# Minibinder design against bacterial lactoylglutathione lyase

The target is a bacterial lactoylglutathione lyase.

Target sequence: MKIKHLSLSTKHPERCATLLAALTEGEAKPFPSPTMDRAWLCVWNEAENSLIEFIPDDYALCYGEHAATYVRQPAPVAFNAAHVMLETTQSIEALACIADQHGLVHRFRPRFGGPLYEVWLDEALLIEFWSPEIQAYAAKL

Starting binder: SVPYFLKLLENYEKEMNKFFEENDSPELQKRSKADFQDWKKYFLDVVLSGKYSDEEIKAEFGIK

Predicted structure:
């Protein structure tokens, strides 16, 4: 089983896409949609569908009459728990350096079974990184 | 049980000290070590509080 792409909700889609692109050497670009404005992508491999969609938090995805459709709604007042862990070739040092340059909250988070590296794009949107150092630690388990 | 979790922490701290020794980067040698110590304090606060079940502690900290 392999995840090809996913969507994350944010108040700042362009900023989040740009930050993730910087952290991962990806490309930030507009997400074209006939039913939604202000969405952005961070793309690593378009042909392999390797990308994350950043959706404005005042849009929801609905069943729709013919296909899943984005509809405008009031943004939620509460945070949501959606986040993702990305396997990356970026070192912890590289991630930390870029996160510092952009004033992002970031930290090393221990867990039994292997640590991970946290970077928060929008103070409410967590991206977890499985950097080479952590991959090497996990391989020894 | 508290003794069980304290032993897990002792073993994990040994593993993490080795991880930090094996990875020579400014972030790991300063900030990530400090983050580990902050996490260790949190783990101990949770375990020693008496407020949580073994299952809740295992879930929070990724213990199988």
């Amino acid at each position: 089983m392999k995840i090809k792409h996913l969507s994350l909700s944010t108040k700042h889609p362009e900023r989040c896409a740009t930050l993730l692109a910087a952290l991962t050497e990806g490309e930030a670009k507009p997400f074209p949609s006939p039913t939604m404005d202000r969405a952005w992508l961070c793309v690593w491999n378009e042909a392999e569908n390797s990308l994350i969609e950043f959706i404005p938090d005042d849009y929801a995805l609905c069943y729709g009459e013919h296909a899943a459709t984005y509809v405008r709604q009031p943004a939620p007042v509460a945070f949501n728990a959606a986040h993702v862990m990305l396997e990356t070739t970026q070192s912890i040092e590289a991630l930390a350096c870029i996160a510092d340059q952009h004033g992002l909250v970031h930290r090393f988070r221990p867990r039994f079974g292997g640590p991970l590296y946290e970077v928060w794009l929008d103070e409410a949107l967590l991206i977890e990184f499985w950097s080479p150092e952590i991959q090497a630690y996990a391989a020894k388990l | 049980s508290v003794p069980y979790f304290l032993k897990l922490l002792e073993n994990y701290e040994k593993e993490m000290n080795k991880f930090f020794e094996e990875n020579d980067s400014p972030e790991l040698q300063k900030r990530s070590k400090a983050d580990f110590q902050d996490w260790k304090k949190y783990f101990l606060d949770v375990v020693l509080s008496g407020k949580y079940s073994d299952e809740e502690i295992k879930a929070e900290f990724g213990i199988k």

All structures and binding effects described here are computed, not measured.

## 1. p.Trp39Phe

Trp39, in binder helix 2, rests against target Pro110 and Phe112 and hydrogen-bonds to the Pro110 backbone. Carrying p.Trp39Phe, the binder is predicted to attach less firmly, so the starting design remains the parent sequence.

Phe39 keeps the nonpolar contacts but lacks the indole NH that donates the hydrogen bond, a likely cause of the decline. Binder Phe61 also loses its backbone bond to target Phe112.

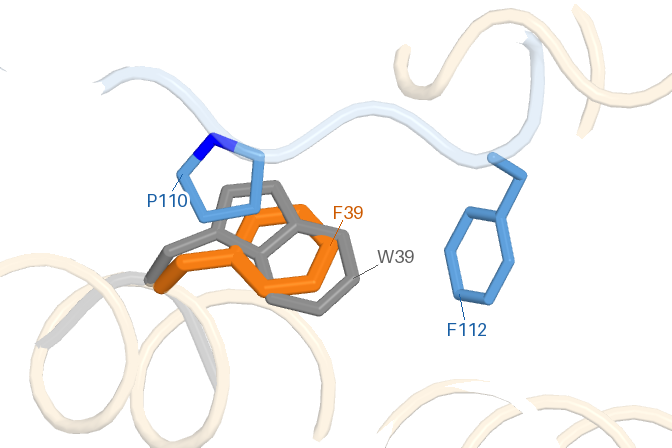
Binder p.Trp39Phe, with the old side chain in gray, the new one in orange, and target Pro110 and Phe112 in blue. In every panel, a dashed line is a polar contact in that particular model; the text counts only contacts that most of the models share.

## 2. p.Arg31Asn

Arg31, in binder helix 2, forms a salt bridge with target Asp100 and both touches and hydrogen-bonds to target His106. With p.Arg31Asn, predicted binding stays about where it was, and the parent sequence is kept.

The shorter Asn31 makes no lasting target contact. Arginine's interactions here may be worth little, as is common when water competes for polar groups.

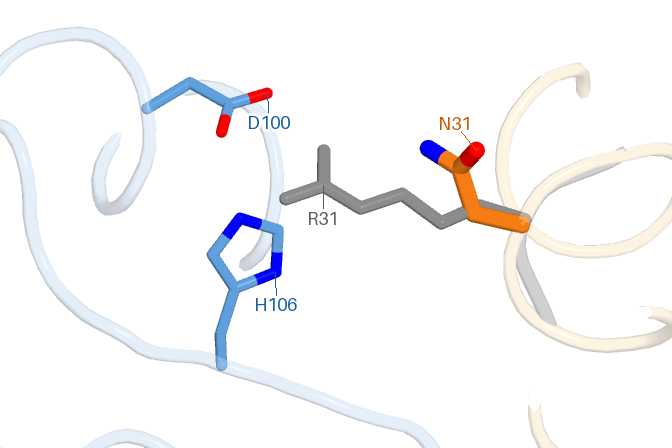
Binder p.Arg31Asn with target Asp100 and His106.

## 3. p.Leu8Met/p.Tyr12Leu/p.Gly62Tyr/p.Lys64His

In binder helix 1, Leu8 touches target Phe112, while Tyr12 lies against target Pro110, Arg111 and Phe112 and hydrogen-bonds to the Arg111 backbone. In the binder's tail, Gly62 grazes Arg111 and Phe112, and Lys64 has no lasting contact. In silico, this variant's affinity improves, and it becomes the parent sequence.

Met8, Leu12 and Tyr62 all meet target Phe112, though binder Ile63 no longer does. The tail gains backbone hydrogen bonds from Tyr62 to target Gly113, Ile63 to target Arg111, and His64 to target Arg109. A tail fastened along this target loop could explain the gain, but this variant cannot divide the credit among its mutations.

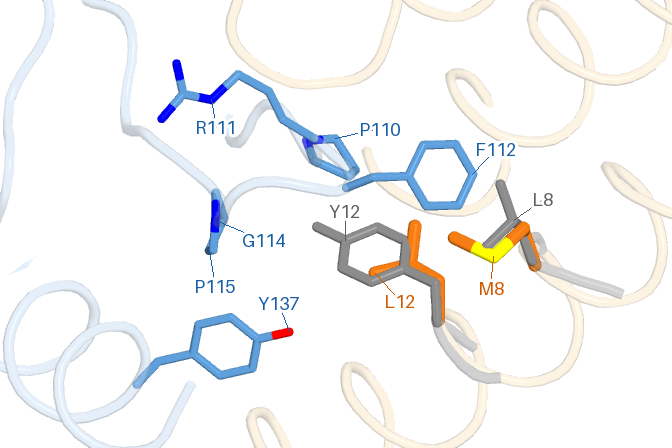
Binder p.Tyr12Leu and p.Leu8Met beside target Pro110, Arg111, Phe112 and Pro115.

## 4. p.Leu9Arg

Leu9, in binder helix 1, only brushes target Phe112. For the p.Leu9Arg variant, the modelled interface binds far worse, and the mutation is dropped.

Arg9 brushes the same ring, and binder Ser25 loses a hydrogen bond to target Glu93. These small changes do not explain so large a decline. Leucine may support the binder's own hydrophobic core, where a charge would be costly.

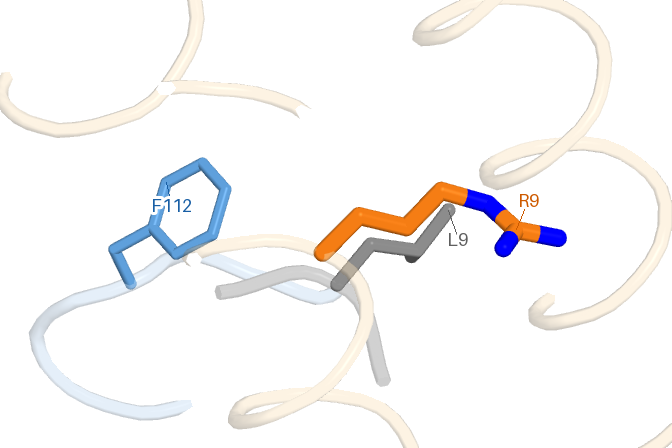
Binder p.Leu9Arg with target Phe112.

## 5. p.Leu9Phe/p.Leu12Asp/p.Ser32Asp/p.Asp35Arg

Binder Leu9 grazes target Phe112, and Leu12 sits against it. In binder helix 2, Ser32 touches target Phe108, while Asp35 meets target Arg107 and Phe108 and hydrogen-bonds to the Phe108 backbone. With these mutations included, the binder is expected to fall far short of the parent sequence, which stays.

No reliable bound arrangement emerges, so the new contacts are unknown. Carboxylates beside aromatic rings and a positive charge near target Arg107 are all plausible liabilities.

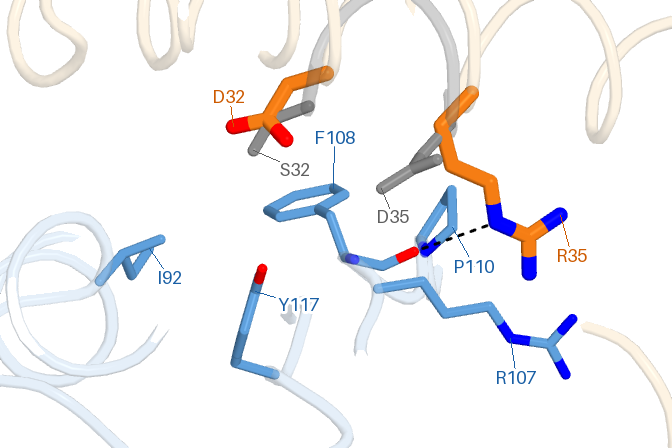
Binder p.Asp35Arg and p.Ser32Asp near target Arg107, Phe108 and Pro110.

## 6. p.Glu22Leu/p.Arg31Lys/p.Phe43Ala/p.Tyr62Phe

Binder Glu22, in helix 1, pairs with target Lys140, and Arg31 engages target Asp100 and His106. Binder Phe43, in helix 2, and Tyr62 both contact target Phe112, with Tyr62 also bonding to target Gly113. Carrying this set, the binder is predicted to attach less firmly, and the parent sequence stands.

Both salt bridges disappear: Leu22 only skims target Tyr137, and Lys31 holds just His106. Ala43 leaves the interface, Phe62 scarcely reaches target Phe112, and binder Trp39 loses that ring too. Since position 31 tolerates asparagine, thinner cover around Phe112 is a likelier cause than the lysine, though nothing is isolated.

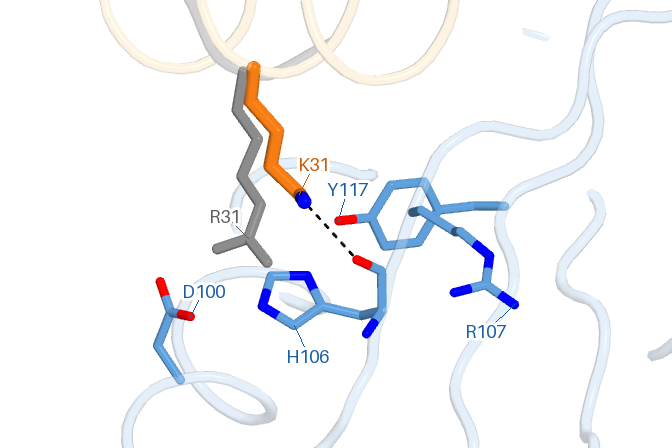
Binder p.Arg31Lys near target Asp100, His106 and Arg107.

## 7. p.Phe43Lys

Binder Phe43 is part of the nonpolar cluster around target Phe112. When it comes to p.Phe43Lys, computed binding gets worse, so phenylalanine stays.

Lys43 makes no lasting target contact. Binder Phe61 loses its backbone bond to Phe112, and Tyr62 loses its side-chain contact there. As with alanine, removing the ring appears to loosen the surrounding pocket.

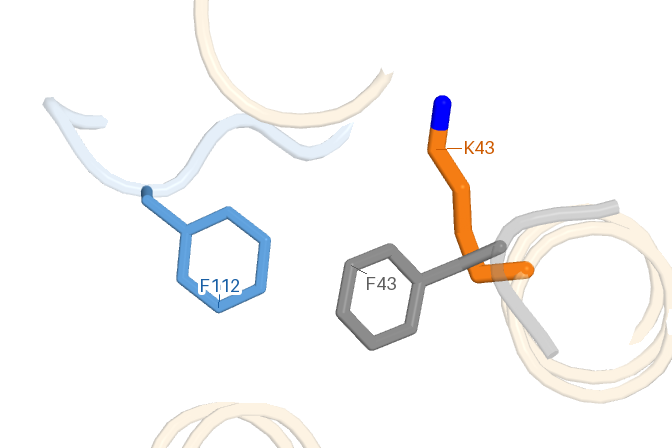
Binder p.Phe43Lys with target Phe112.

## 8. p.Ile63Leu

Ile63, in the binder's tail, hydrogen-bonds through its backbone to target Arg111. In silico, the p.Ile63Leu variant's affinity is on par with the parent sequence, which is retained.

Leu63 keeps the bond, as a similar side chain should when the backbone does the work. Binder Glu15 gains a hydrogen bond to target Tyr137, while Ser25 loses its bond to target Glu93, with no evident net effect.

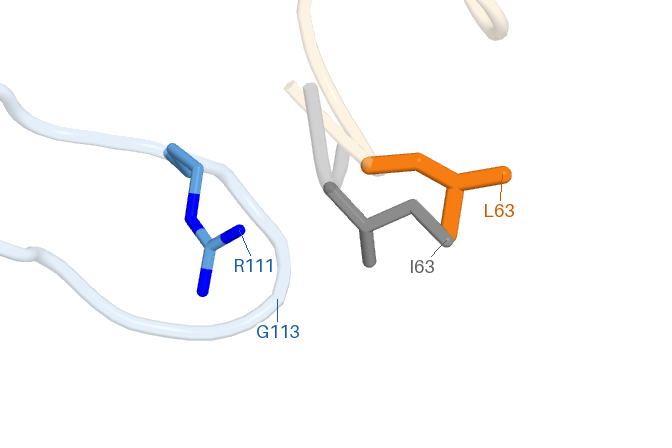
Binder p.Ile63Leu with target Arg111 and Gly113.

## 9. p.Met16Ala/p.Trp39Phe/p.Ser53Lys/p.Ile63Phe

Met16, in binder helix 1, lies against target Phe108, Pro115 and Tyr137. Binder Trp39 holds target Pro110 and Phe112, Ile63 bonds to target Arg111, and the loop residue Ser53 has no regular target partner. For this variant, the interface is predicted to bind worse, and none of the mutations is kept.

Ala16 and Lys53 make no lasting contact, Phe39 touches only Pro110, and Phe63 grazes Arg111 without the bond. Because p.Trp39Phe is unfavorable alone, it probably contributes, and the space left by methionine may add to the cost.

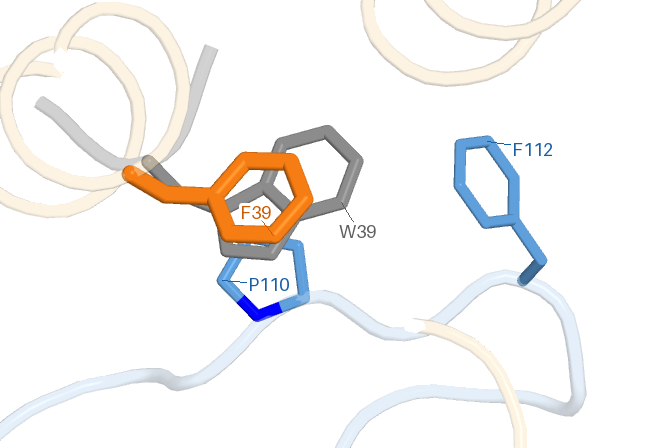
Binder p.Trp39Phe with target Pro110 and Phe112.

## 10. p.Tyr62Met

Binder Tyr62 leans on target Phe112 and shares a backbone hydrogen bond with target Gly113. As long as p.Tyr62Met is included, the binder is expected to underperform the parent sequence, so tyrosine stays.

Met62 still touches Phe112, but the Gly113 bond is gone. Phenylalanine also lacks it in variant 6, suggesting that tyrosine in particular positions the tail for this bond.

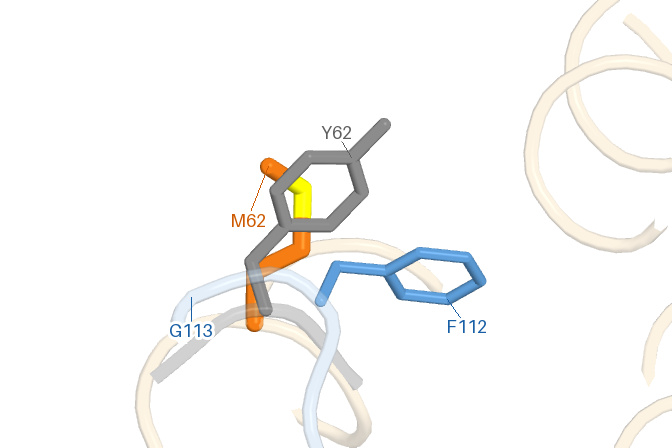
Binder p.Tyr62Met with target Phe112 and Gly113.

## 11. p.Leu12Lys/p.Phe19Ile/p.Glu22Tyr/p.Tyr62His

Binder Leu12 and Tyr62 flank target Phe112, and Tyr62 bonds to target Gly113. In binder helix 1, Phe19 contacts target Phe108, Glu133 and Tyr137, while Glu22 pairs with target Lys140. Carrying these mutations, the binder is predicted to attach far less firmly, and the variant is discarded.

Its placement on the target is too uncertain to assign contacts. A charge beside Phe112 and the loss of the broad ring at position 19 could each contribute.

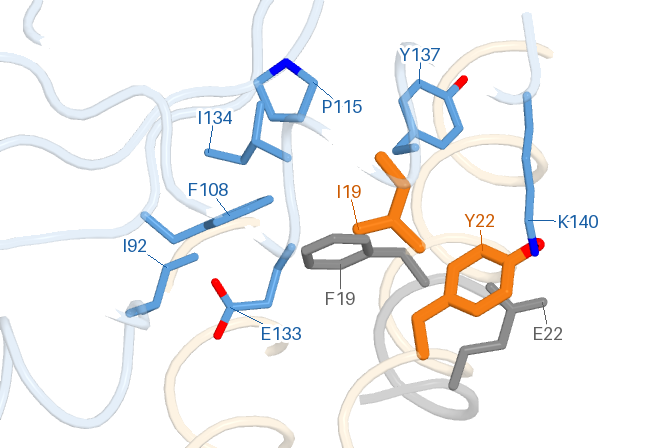
Binder p.Phe19Ile and p.Glu22Tyr near target Phe108, Glu133, Tyr137 and Lys140.

## 12. p.Ser25Tyr

Ser25, in the loop between binder helices 1 and 2, touches and hydrogen-bonds to target Glu93. With p.Ser25Tyr, predicted binding gets worse, and the parent sequence is unchanged.

Tyr25 lies against target Glu133 instead. Binder Met16 loses target Pro115, and Phe19 trades target Phe108 and Glu133 for Ala136. The bulky ring seems to shift helix 1 off its seat, which probably matters more than the Glu93 bond, lost without penalty in variant 8.

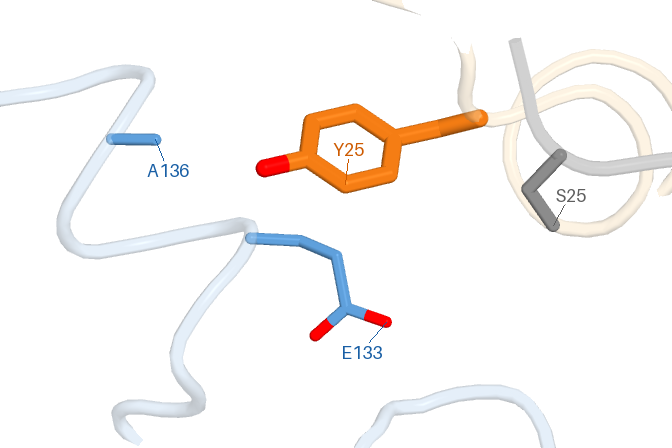
Binder p.Ser25Tyr with target Glu133 and Ala136, the old binder overlaid on the new pose.

## 13. p.Phe20Met

Phe20, in binder helix 1, rests on target Phe108. In silico, the p.Phe20Met variant's affinity improves, making it the new parent sequence.

Met20 has no lasting target contact, but binder Met16 now reaches target Pro110 and Phe19 reaches target Ile92. A slimmer, flexible side chain may let these neighbors settle closer. The gain comes even though binder Arg31 loses its salt bridge to target Asp100 and binder Asp24 approaches the like-charged target Glu93.

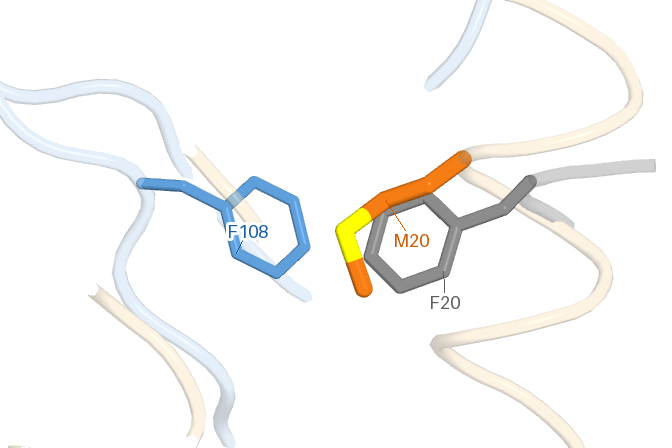
Binder p.Phe20Met with target Phe108.

## 14. p.Glu15Val

Glu15, in binder helix 1, makes glancing contact with target Tyr137. For the p.Glu15Val variant, the modelled interface binds worse, so glutamate stays.

Val15 sits against Tyr137, binder Phe19 gains target Pro115, and Met20 gains target Phe108. These added contacts do not explain the decline. Valine's branching near the backbone may destabilize the helix.

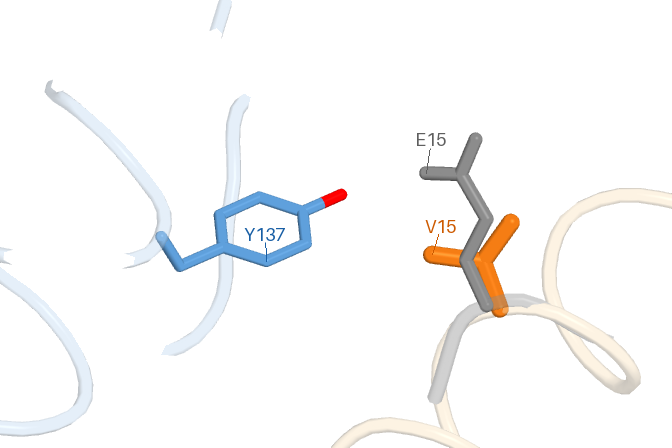
Binder p.Glu15Val with target Tyr137.

## 15. p.Leu9Arg/p.Leu12Ala/p.Phe19Ile/p.Phe43Arg

Binder Leu12 and Phe43 press against target Phe112, which Leu9 grazes. Binder Phe19 now spans target Ile92, Phe108, Glu133, Ile134 and Tyr137. With this set included, the binder is expected to trail the parent sequence by a wide margin, and it is not adopted.

No dependable complex is predicted. The p.Leu9Arg mutation could be enough, given its effect alone, and arginine at position 43 echoes the unfavorable lysine. The separate effects of Ala12 and Ile19 are unknown.

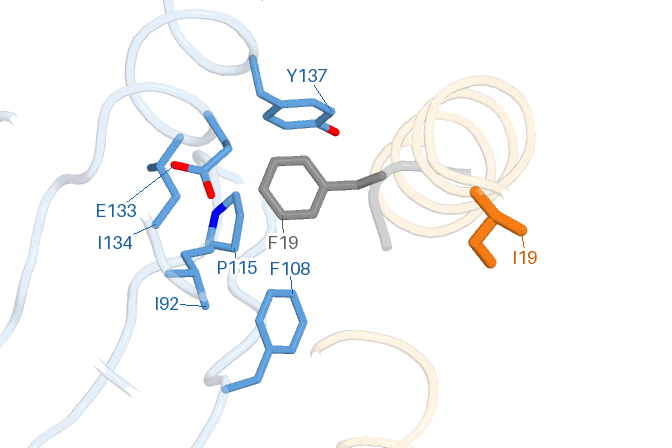
Binder p.Phe19Ile near target Ile92, Phe108, Glu133 and Tyr137, the variant overlaid on the earlier design's pose.

## 16. p.Leu12Tyr

Binder Leu12 contacts target Phe112, and p.Leu12Tyr restores the starting residue. Carrying it, the binder is predicted to attach far less firmly, so leucine stays.

Tyr12 regains target Pro110 and Arg111, including the hydrogen bond to the Arg111 backbone. However, binder Met16 loses target Pro110, and Tyr62 loses its bond to target Gly113. The larger ring probably crowds these neighbors, which suggests that p.Tyr12Leu contributes to the gain in variant 3.

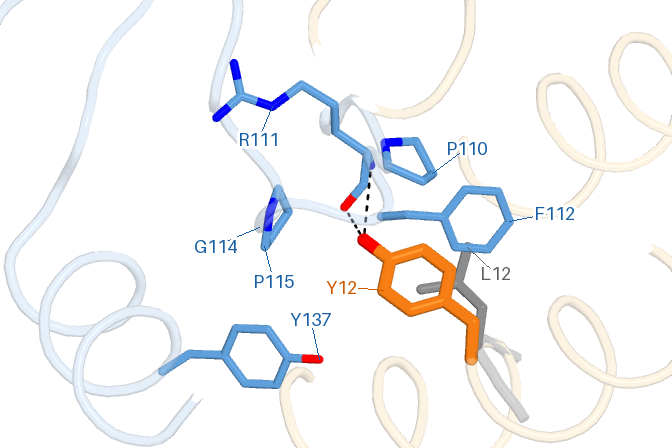
Binder p.Leu12Tyr beside target Pro110, Arg111, Phe112 and Pro115.

## 17. p.Met8Phe/p.Asp24Lys/p.Asp35Gln/p.Tyr62Thr

Binder Met8 and Tyr62 touch target Phe112, with Tyr62 also bonding to target Gly113. The binder loop residue Asp24 lies near target Glu93 and Glu133, and Asp35 contacts target Arg107 and bonds to the Phe108 backbone. With these mutations, computed binding gets far worse, and the parent sequence is kept.

The prediction settles on no trustworthy arrangement. Lys24 might relieve charge repulsion, but any benefit is hidden. Losing Tyr62 is a plausible cost, given variant 10, and the other mutations may add to it.

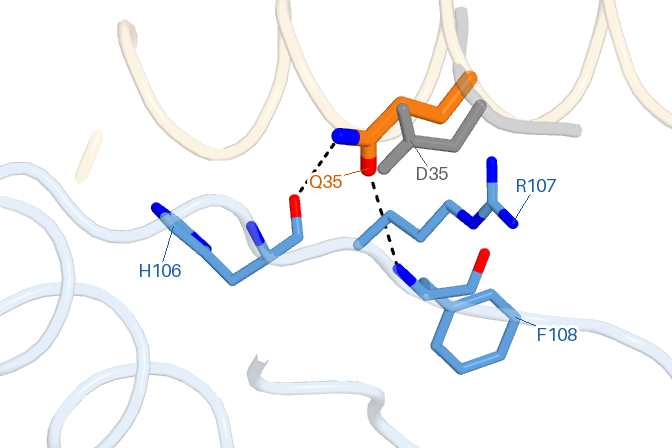
Binder p.Asp35Gln with target His106, Arg107 and Phe108.

## Final design

The best design is variant 13, carrying p.Leu8Met/p.Tyr12Leu/p.Phe20Met/p.Gly62Tyr/p.Lys64His relative to the start. It is predicted to bind far better than the starting binder, with a confidently modelled interface.

Final binder: SVPYFLKMLENLEKEMNKFMEENDSPELQKRSKADFQDWKKYFLDVVLSGKYSDEEIKAEFYIH

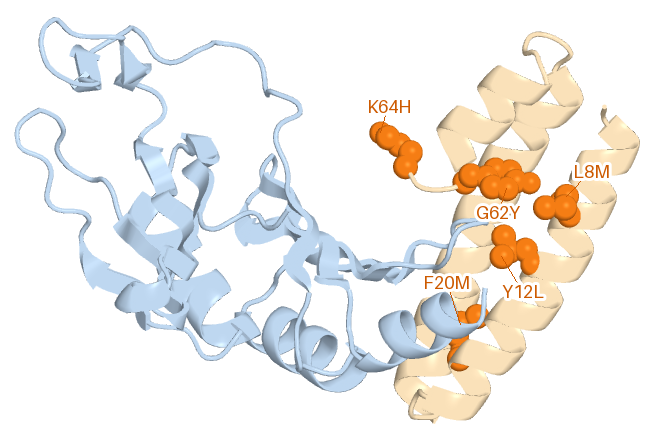
The final complex, with the target in pale blue, the binder in pale orange, and side chains that differ from the start as orange spheres.

## What the target wants from a binder

The predictions favor a nonpolar pocket around target Phe112, formed by binder Met8, Leu12, Trp39, Phe43, Phe61 and Tyr62. Position 12 prefers leucine to the bulkier tyrosine, 39 prefers tryptophan with its hydrogen-bond donor, 43 phenylalanine, and 62 tyrosine. The binder's tail adds backbone hydrogen bonds along the target loop from Arg109 to Gly113.

Around target Phe108 and Tyr137, the favored design places binder Met16 and Phe19, with methionine preferred to phenylalanine at position 20. Binder Asp35 bonds to the Phe108 backbone. Positions 16, 19 and 35 change only in combinations, so their individual needs are less certain. Position 31 tolerates losing its salt bridge, and 63 accepts isoleucine or leucine.

The predictions disfavor positive charge at binder positions 9 and 43, valine at 15, and a bulky ring at 25. Extra contacts at one position are no assurance of better predicted binding, especially when its neighbors lose theirs.